Sequence changes in an antibody Fv against a cupin type-2 domain-containing protein

The target is a cupin type-2 domain-containing protein from Pseudomonadota.
Target sequence: MPNLLADIPADLPQELFQTLFSGSAGFRVERIVSRGHASPEDFWYDQDEHEWVLLLAGAAELAYADPPRHQQLAPGDAVLIPAHCRHRVAWTTPAQDSVWLAVFFSEK
Starting antibody Fv, heavy-chain and light-chain variable domains, each numbered sequentially from its first residue: VH: QVQLVQSGAEVKKPGASVKVSCETSGYRVDSYLISWVRQAPGHGLEWMGWISFGSGTTNYAQKLQGRVTMTTDTSTSTAYMELRSLRSDDTAVYYCARLDFRYFTLDYWGQGTLVTVSS VL: DIQMTQSPSSVSASVGDRVTITCRASQGVYENLAWFQHKPGKAPKLLIYAASILQSGVPSRFSGSGSGTDFTLTISSLQPEDFATYYCQQSYGYRGTFGQGTRLEIK

A model of the two together, with the target as the first chain:
Amino acid sequence: MPNLLADIPADLPQELFQTLFSGSAGFRVERIVSRGHASPEDFWYDQDEHEWVLLLAGAAELAYADPPRHQQLAPGDAVLIPAHCRHRVAWTTPAQDSVWLAVFFSEK
Amino acid sequence: QVQLVQSGAEVKKPGASVKVSCETSGYRVDSYLISWVRQAPGHGLEWMGWISFGSGTTNYAQKLQGRVTMTTDTSTSTAYMELRSLRSDDTAVYYCARLDFRYFTLDYWGQGTLVTVSS
Amino acid sequence: DIQMTQSPSSVSASVGDRVTITCRASQGVYENLAWFQHKPGKAPKLLIYAASILQSGVPSRFSGSGSGTDFTLTISSLQPEDFATYYCQQSYGYRGTFGQGTRLEIK
Repeated sequence: MPNLLADIPADLPQELFQTLFSGSAGFRVERIVSRGHASPEDFWYDQDEHEWVLLLAGAAELAYADPPRHQQLAPGDAVLIPAHCRHRVAWTTPAQDSVWLAVFFSEK
Repeated sequence: QVQLVQSGAEVKKPGASVKVSCETSGYRVDSYLISWVRQAPGHGLEWMGWISFGSGTTNYAQKLQGRVTMTTDTSTSTAYMELRSLRSDDTAVYYCARLDFRYFTLDYWGQGTLVTVSS
Repeated sequence: DIQMTQSPSSVSASVGDRVTITCRASQGVYENLAWFQHKPGKAPKLLIYAASILQSGVPSRFSGSGSGTDFTLTISSLQPEDFATYYCQQSYGYRGTFGQGTRLEIK
């Protein structure tokens, strides 16, 4: 396993999602890299999977629709986002790379 | 169940315009984008562009810039693609597809709309 | 836009065969690569996304691998319903381009 803070592309036109590993029981682990990226205006993720995410570097803000709230994240912060919890990436810092570790899983 | 249902086949003359509709159901339109893809007879799939329901933000294939307009009507959950100044080589089956923003993939597709451009 | 080149243009194979289709990008696209199956008279069907993630409901005989510029779709044991045209699509930079397609035919 490479260092998750290393080997980040110089050009990053969109968030980078890289599978690190997965299991036959229906989960996957990804590295996500952001650099000033945010969800499109009036866009909300509404996903079938649960998502546990840890910010390893950078800075970010999540927004939630139901009920409306914002959550600022610093390195070391982790969040469990349940399936169908409507959320978006409101902001990621353009000043450095934000590196996330994400686990997606279902309750089959 | 996610469905994308497109308007019916069209026959057009060169120089005309066509507007294809894509009515979506079974999901929240503000959680996905819509992409348009076409396939001319004897050719492969050609990406045309995408649109966001929420903001109306679009991104068009360079070859079609200036001739294509994509729009949405959130109240009817319908996306539209208009292609102007039609040429005979615009004869194709036109598909809409739901675009997942995270991985930028086309997971559900409409049934296709044949547009025939002939003189 | 990024050019996608598939190999081979067509392949003739028998049920039970292992089939490999490749796709090469003109520049690096990281893991922003999807594979589609397209049968005459039907809409394309997503098989693989993010280079290697199997779409829900797609049989496990399909697998994808690669990153950067070189990608492979593998069918481990060909079934009668697998005869179709296969396309790769890259999505780097919020754009999309398809490969020219690979036709998989009955031998």
Structures and outcomes alike are computed, not measured: the effect of each change is inferred from how a structure prediction model rates the interface.

In step 1, the binder bearing heavy-chain Ser52 to Asn and light-chain Ser91 to Gly is predicted to outperform the starting design, and it becomes the parent. Ser52, in CDR-H2, makes only slight contact with target Glu41; Asn52 forms a side-chain hydrogen bond to the backbone of Glu41. In CDR-L3, Ser91 has a backbone hydrogen bond to target Gln14, which is reduced to a light touch with Gly91. The longer, polar Asn side chain probably helps, but the two changes arrive together and their shares cannot be separated.

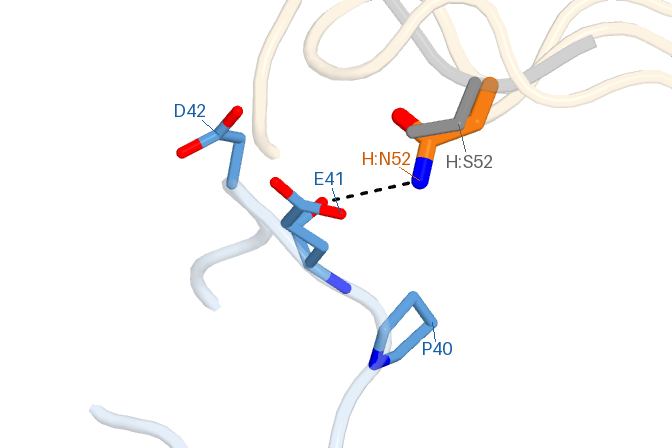
Close-up of heavy-chain Ser52 to Asn, with the old side chain in gray, the new one in orange and target residues Pro40, Glu41 and Asp42 in blue. Each close-up shows one of several predicted models, with close polar atoms joined by dashes; only those that persist from model to model count as bonds in the text.

Step 2 tries light-chain Tyr30 to Asn; binding to the target rises, per model, and the change is carried forward. In CDR-L1, Tyr30 lies against target Pro9 and Leu16, while the smaller Asn30 keeps only Leu16. Elsewhere, light-chain Tyr94 loses a backbone hydrogen bond to target Gln14, and heavy-chain Arg102 no longer sits close to the like-charged target Arg28. The contacts become fewer, so they do not explain the gain.

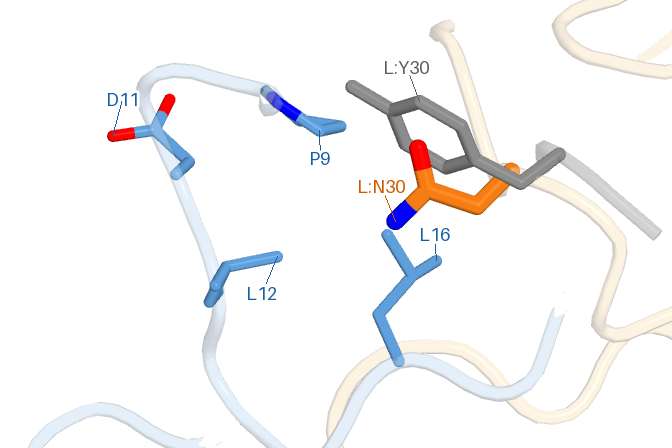
Close-up of light-chain Tyr30 to Asn beside target residues Pro9, Asp11, Leu12 and Leu16.

Step 3 logs heavy-chain Asp30 to Glu with heavy-chain Tyr103 to Ser. Predicted affinity for the target: much worsened, and the parent stays. In CDR-H1, Glu30 preserves what Asp30 has, a backbone-to-backbone hydrogen bond with target Trp44 and a salt bridge with target Arg86. In CDR-H3, Tyr103 packs against target Phe17 and Glu30 and hydrogen-bonds to target Arg28 and Glu30; Ser103 holds no lasting contact. Neighboring Arg102 gives up target Glu51 and Gln47 and pairs with target Glu30 instead. The contacts point to the lost Tyr side chain as the likelier cause, though the pair does not prove it.

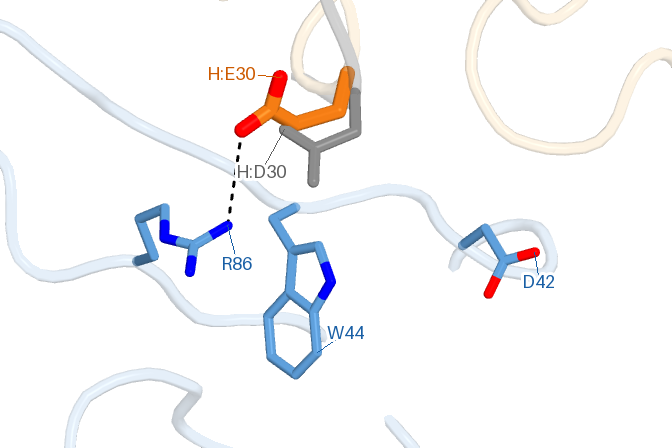
Close-up of heavy-chain Asp30 to Glu beside target residues Asp42, Trp44 and Arg86.

In step 4, the binder bearing heavy-chain Phe101 to Tyr and light-chain Ile53 to Leu is predicted to outperform the parent, and replaces it. Both positions keep their partners: residue 101, in CDR-H3, rests on target Pro40 and Phe43, and residue 53, in CDR-L2, rests on target Arg28. Tyr retains the aromatic ring and adds a hydroxyl, but no new hydrogen bond appears. Heavy-chain Leu33 even loses its contact with Phe43. The contacts therefore leave the gain unexplained, and neither change can claim it alone.

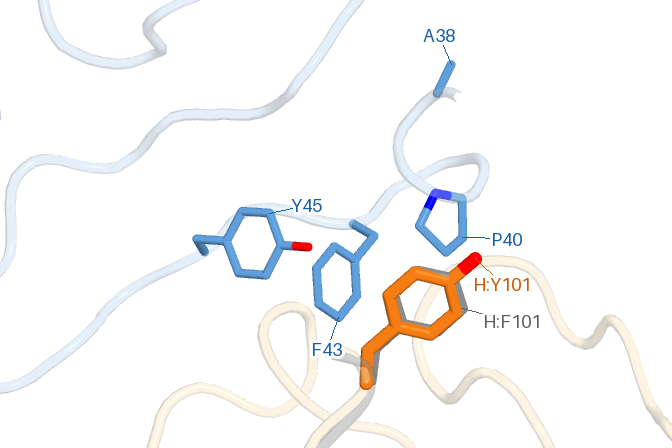
Close-up of heavy-chain Phe101 to Tyr beside target residues Ala38, Pro40, Phe43 and Tyr45.

Step 5 tries heavy-chain Tyr101 to Arg; binding to the target drops sharply, per model, so the parent is unchanged. Arg101 still lies on target Pro40 and Phe43, but nearby CDR-H2 loosens: Asn52 loses its hydrogen bond to the Glu41 backbone and Ser55 loses its packing on Glu41. A likely reason is that a charged, non-aromatic chain suits this proline and phenylalanine less well than a ring does.

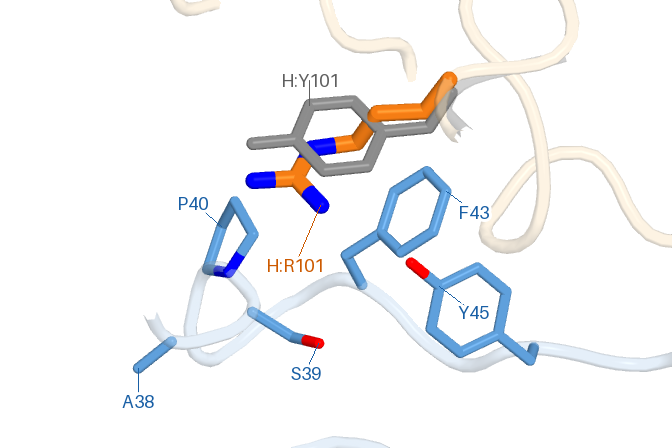
Close-up of heavy-chain Tyr101 to Arg beside target residues Ala38, Ser39, Pro40, Phe43 and Tyr45.

Step 6 logs light-chain Leu53 to Asp with light-chain Tyr94 to Ile. Predicted affinity for the target: much worsened; the parent is kept. In the parent, Leu53 packs against target Arg28 and Tyr94, in CDR-L3, against target Gln14. The model gives the variant no reliable pose, so there are no new contacts to read. Asp might be expected to attract Arg28, but opposite charge does not rescue this pair, and which change does the harm stays open.

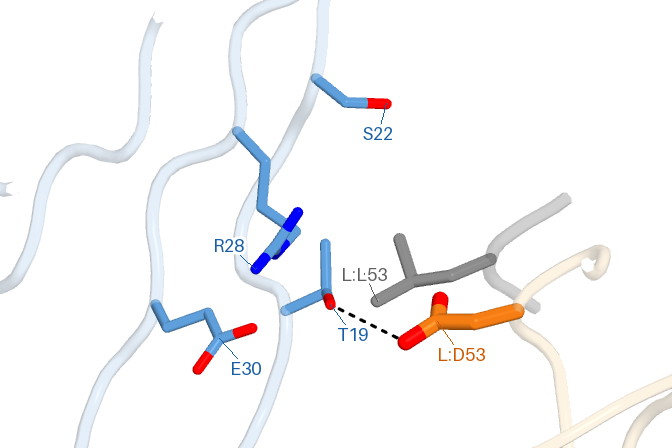
Close-up of light-chain Leu53 to Asp beside target residues Thr19, Ser22, Arg28 and Glu30.

In step 7, the binder bearing heavy-chain Asp30 to Glu and heavy-chain Tyr103 to Ser, the pair from step 3 now placed on the newer parent, is predicted to underperform that parent by a wide margin. It is not adopted. Glu30 again keeps its links to target Trp44 and Arg86, and also packs on Trp44. Ser103 again finds no stable partner, and Arg102 again trades target Glu51 and Gln47 for target Glu30. Heavy-chain Arg28 gains a salt bridge with target Asp46, which evidently does not compensate. Losing the large Tyr side chain remains the likelier cause.

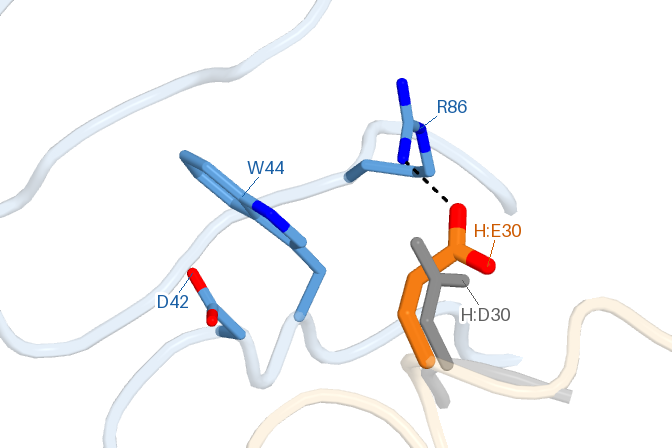
Close-up of heavy-chain Asp30 to Glu, on the newer parent, beside target residues Asp42, Trp44 and Arg86.

Step 8 tries heavy-chain Ser31 to Gln with heavy-chain Tyr103 to Val; binding to the target drops sharply, per model, and the parent stands. Ser31, in CDR-H1, uses its side chain to hydrogen-bond to the backbone of target Trp44, while Tyr103 serves target Phe17, Arg28 and Glu30. No trustworthy arrangement emerges for the variant. Val has neither a ring nor a polar group to replace Tyr, which may matter, but the longer side chain at position 31 could also contribute.

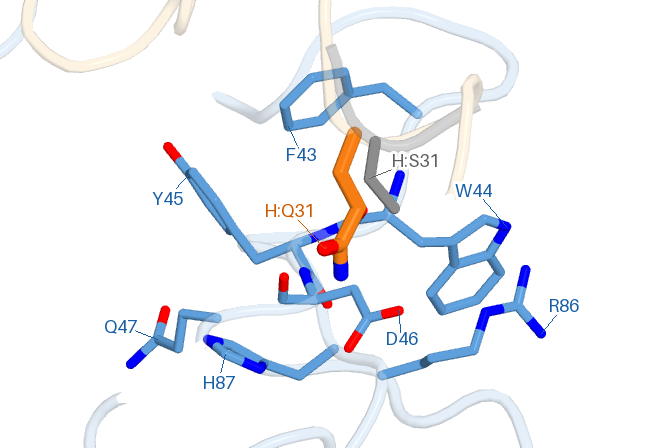
Close-up of heavy-chain Ser31 to Gln, laid onto the earlier design's pose, beside target residues Phe43, Trp44, Tyr45, Asp46, Gln47, Arg86 and His87.

Step 9 logs heavy-chain Tyr101 to Gly. Predicted affinity for the target: much worsened, with the parent retained. Tyr101 packs on target Pro40 and Phe43; Gly101, with no side chain, just grazes Phe43. Heavy-chain Leu33 picks up Phe43 but does not make good the loss. As this is a single change, the predicted harm belongs to position 101, probably through the missing ring.

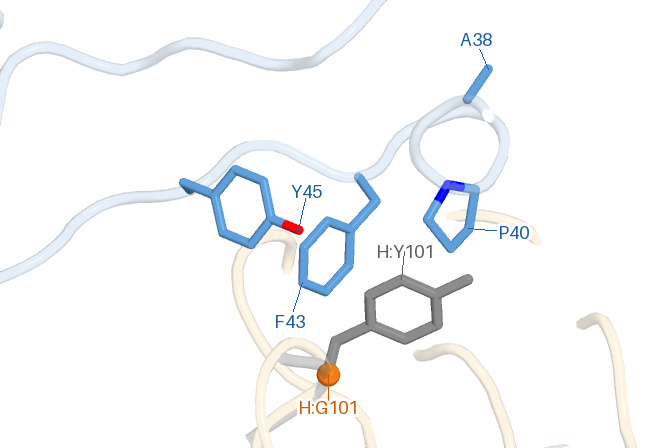
Close-up of heavy-chain Tyr101 to Gly beside target residues Ala38, Pro40, Phe43 and Tyr45.

In step 10, the binder bearing heavy-chain Tyr103 to Asn is predicted to underperform the parent by a wide margin, and is set aside. Asn103 makes only a glancing contact with target Phe17 and loses both hydrogen bonds, to target Arg28 and Glu30. Arg102 once more leaves target Glu51 and Gln47 for target Glu30, and light-chain Glu31 loses its hydrogen bond to the backbone of target Thr19. Here position 103 changes alone, so its Tyr matters in its own right; a small polar group appears unable to replace it.

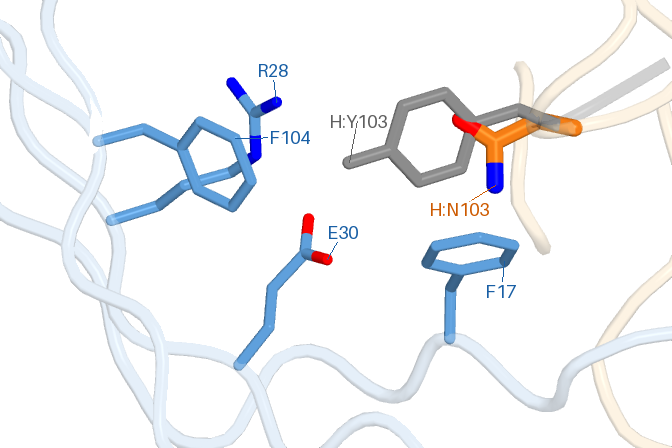
Close-up of heavy-chain Tyr103 to Asn beside target residues Phe17, Arg28, Glu30 and Phe104.

Step 11 tries heavy-chain Arg28 to His with heavy-chain Tyr101 to Val; binding to the target drops, per model, and the parent remains. In CDR-H1, Arg28 packs on target Arg86 despite their like charge; His28 only skims Arg86 and Asp46. Val101 still packs on target Pro40 and Phe43, and reaches Tyr45. However, Arg102 loses its salt bridge with target Glu51 and its packing on Phe104. That lost charge pairing plausibly contributes, but the two changes cannot be told apart.

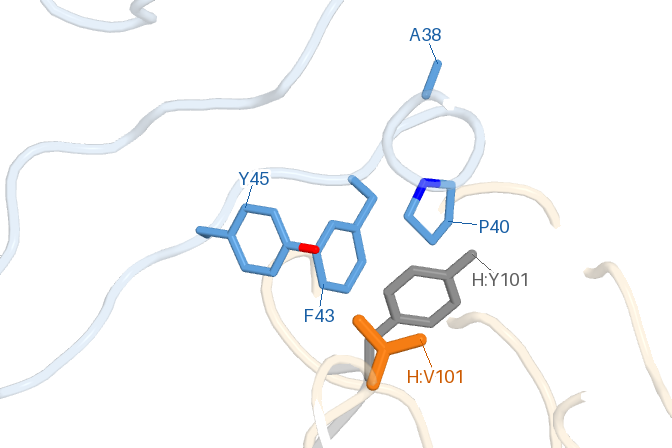
Close-up of heavy-chain Tyr101 to Val beside target residues Ala38, Pro40, Phe43 and Tyr45.

Step 12 logs heavy-chain Ser55 to Gly. Predicted affinity for the target: maintained, and the parent is not replaced. Ser55, in CDR-H2, packs on target Glu41; Gly55 has only faint contact with Glu41 and Asp42. Since removing this small side chain costs little, it probably contributes little.

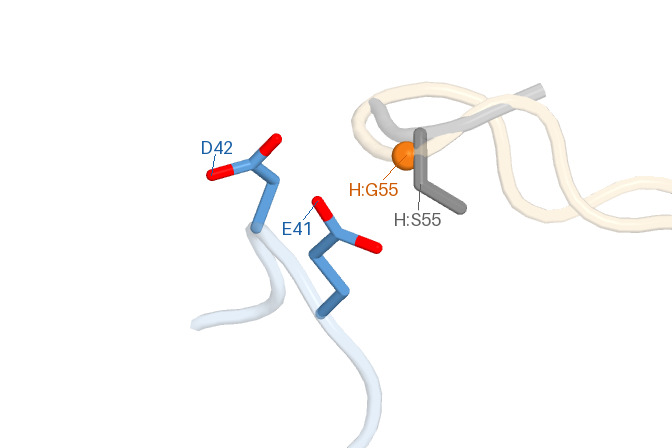
Close-up of heavy-chain Ser55 to Gly beside target residues Glu41 and Asp42.

In step 13, the binder bearing heavy-chain Ser55 to Lys and light-chain Glu31 to Gln is predicted to perform like the parent, which stays in place. Lys55 packs on target Glu41 and adds a salt bridge with it, yet no overall gain follows. In CDR-L1, Gln31 keeps the contacts of Glu31: packing on target Gln18 and a side-chain hydrogen bond to the backbone of Thr19. The negative charge at position 31 therefore seems dispensable, although two small opposing effects could cancel.

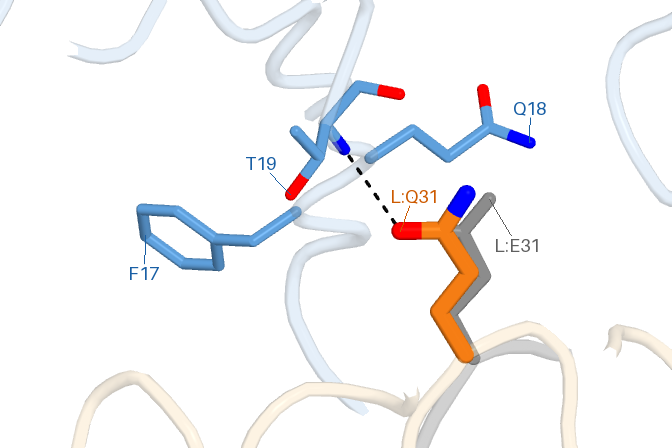
Close-up of light-chain Glu31 to Gln beside target residues Phe17, Gln18 and Thr19.

Step 14 tries heavy-chain Asn52 to Val with light-chain Gly91 to Ser; binding to the target drops, per model, and the parent holds. Val52 packs on target Pro40 but cannot make Asn52's side-chain hydrogen bond to the Glu41 backbone. Ser91 keeps the backbone hydrogen bond to target Gln14 that Gly91 makes in this parent. The lost polar group at position 52 is the more visible deficit, though light-chain Glu31 also loses its bond to Thr19 and the changes are not separated.

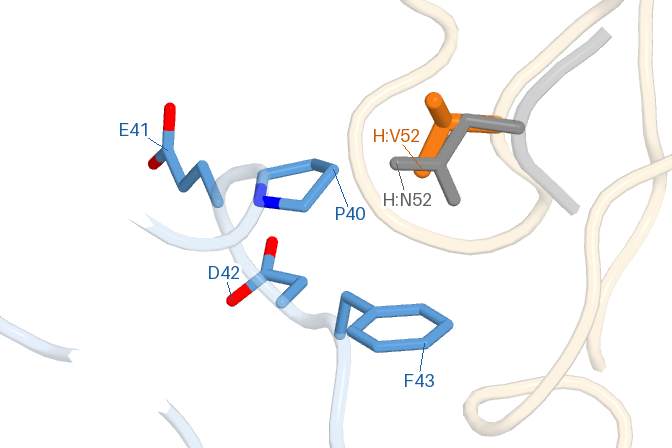
Close-up of heavy-chain Asn52 to Val beside target residues Pro40, Glu41, Asp42 and Phe43.

Step 15 logs heavy-chain Tyr101 to Pro with light-chain Gly91 to Asn. Predicted affinity for the target: much worsened; the parent is unchanged. The model cannot place this variant with confidence, so its contacts say nothing. Pro lacks the aromatic ring that Tyr101 lays on target Pro40 and Phe43, a plausible part of the problem, but Asn91 may share in it.

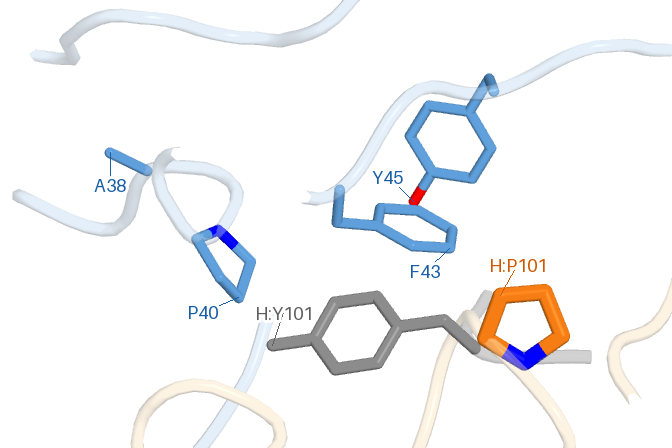
Close-up of heavy-chain Tyr101 to Pro beside target residues Ala38, Pro40, Phe43 and Tyr45.

In step 16, the binder bearing light-chain Gly91 to Arg and light-chain Gly93 to Glu is predicted to underperform the parent by a wide margin, and is dropped. Both glycines, in CDR-L3, hydrogen-bond to target Gln14 through their backbones. No dependable pose is found for the variant. Two bulky, charged side chains may crowd this close backbone contact, but which one weighs more is unknown.

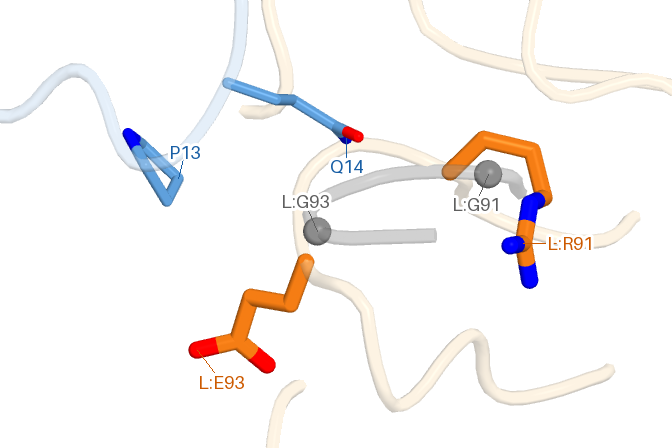
Close-up of light-chain Gly91 to Arg and Gly93 to Glu beside target residues Pro13 and Gln14.

Step 17 tries heavy-chain Tyr103 to Phe with light-chain Tyr49 to Ile; binding to the target drops sharply, per model, and the parent is retained. Phe103 keeps the ring but lacks the hydroxyl, and the hydrogen bonds to target Arg28 and Glu30 disappear, leaving weak contact with them and Phe17. Arg102 again swaps target Glu51 and Gln47 for target Glu30. Framework residue Tyr49 has only a slight contact with target Arg28, which Ile49 loses. The missing hydroxyl is the likelier cause, with some doubt because of the second change.

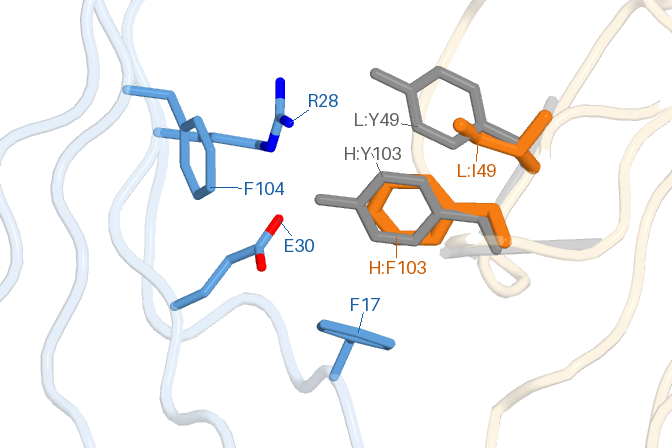
Close-up of heavy-chain Tyr103 to Phe and light-chain Tyr49 to Ile beside target residues Phe17, Arg28, Glu30 and Phe104.

The best design overall is the parent set in step 4. It carries heavy-chain Ser52 to Asn and Phe101 to Tyr, and light-chain Tyr30 to Asn, Ile53 to Leu and Ser91 to Gly. It is predicted to be far better than the starting design, with a confidently modelled interface.
Best design: VH: QVQLVQSGAEVKKPGASVKVSCETSGYRVDSYLISWVRQAPGHGLEWMGWINFGSGTTNYAQKLQGRVTMTTDTSTSTAYMELRSLRSDDTAVYYCARLDYRYFTLDYWGQGTLVTVSS VL: DIQMTQSPSSVSASVGDRVTITCRASQGVNENLAWFQHKPGKAPKLLIYAASLLQSGVPSRFSGSGSGTDFTLTISSLQPEDFATYYCQQGYGYRGTFGQGTRLEIK

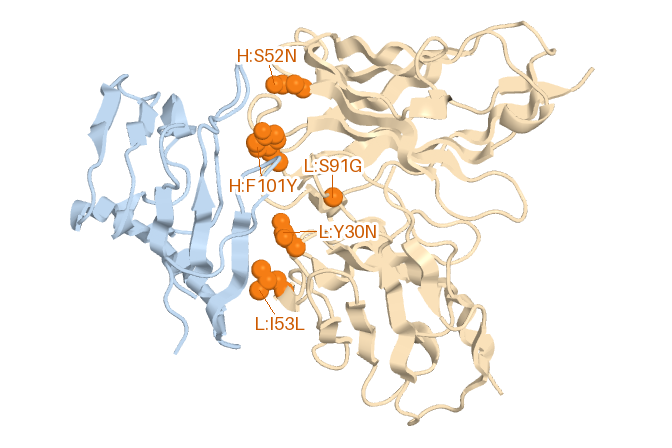
The whole final complex, with the target in pale blue, the binder in pale orange and the side chains that differ from the start as orange spheres.

For this target, the predictions favor a binder built around CDR-H3. Heavy-chain position 103 wants Tyr, whose ring meets target Phe17 and whose polar group accompanies hydrogen bonds to Arg28 and Glu30. Asn alone is predicted to be far worse, as are Ser, Val and Phe in paired changes. Arg102 is never varied, but its links to target Glu51 and Gln47 are lost in every modelled pose where Tyr103 is replaced, so the two are best kept together. Position 101 wants an aromatic side chain over target Pro40 and Phe43: Arg and Gly each fail alone, and Val and Pro fare poorly in pairs. Tyr is favored over Phe only as part of a pair.

Around this center, a polar side chain at heavy-chain position 52 suits the Glu41 backbone, with Asn the best seen, though always tested alongside light-chain position 91. Position 55 is tolerant. Heavy-chain Arg28, Asp30 and Ser31 are reasonable to keep, but none is tested alone. On the light chain, Asn is favored over Tyr at position 30, and position 31 appears to accept Glu or Gln. Position 53 holds a hydrophobic side chain in every favored design. Gly91 and Gly93 are best left small where they meet Gln14, and Tyr94 is best left alone; the evidence for these light-chain cautions comes from paired changes. The main things to avoid are trimming Tyr103, losing the ring at 101 and putting bulky charges into CDR-L3.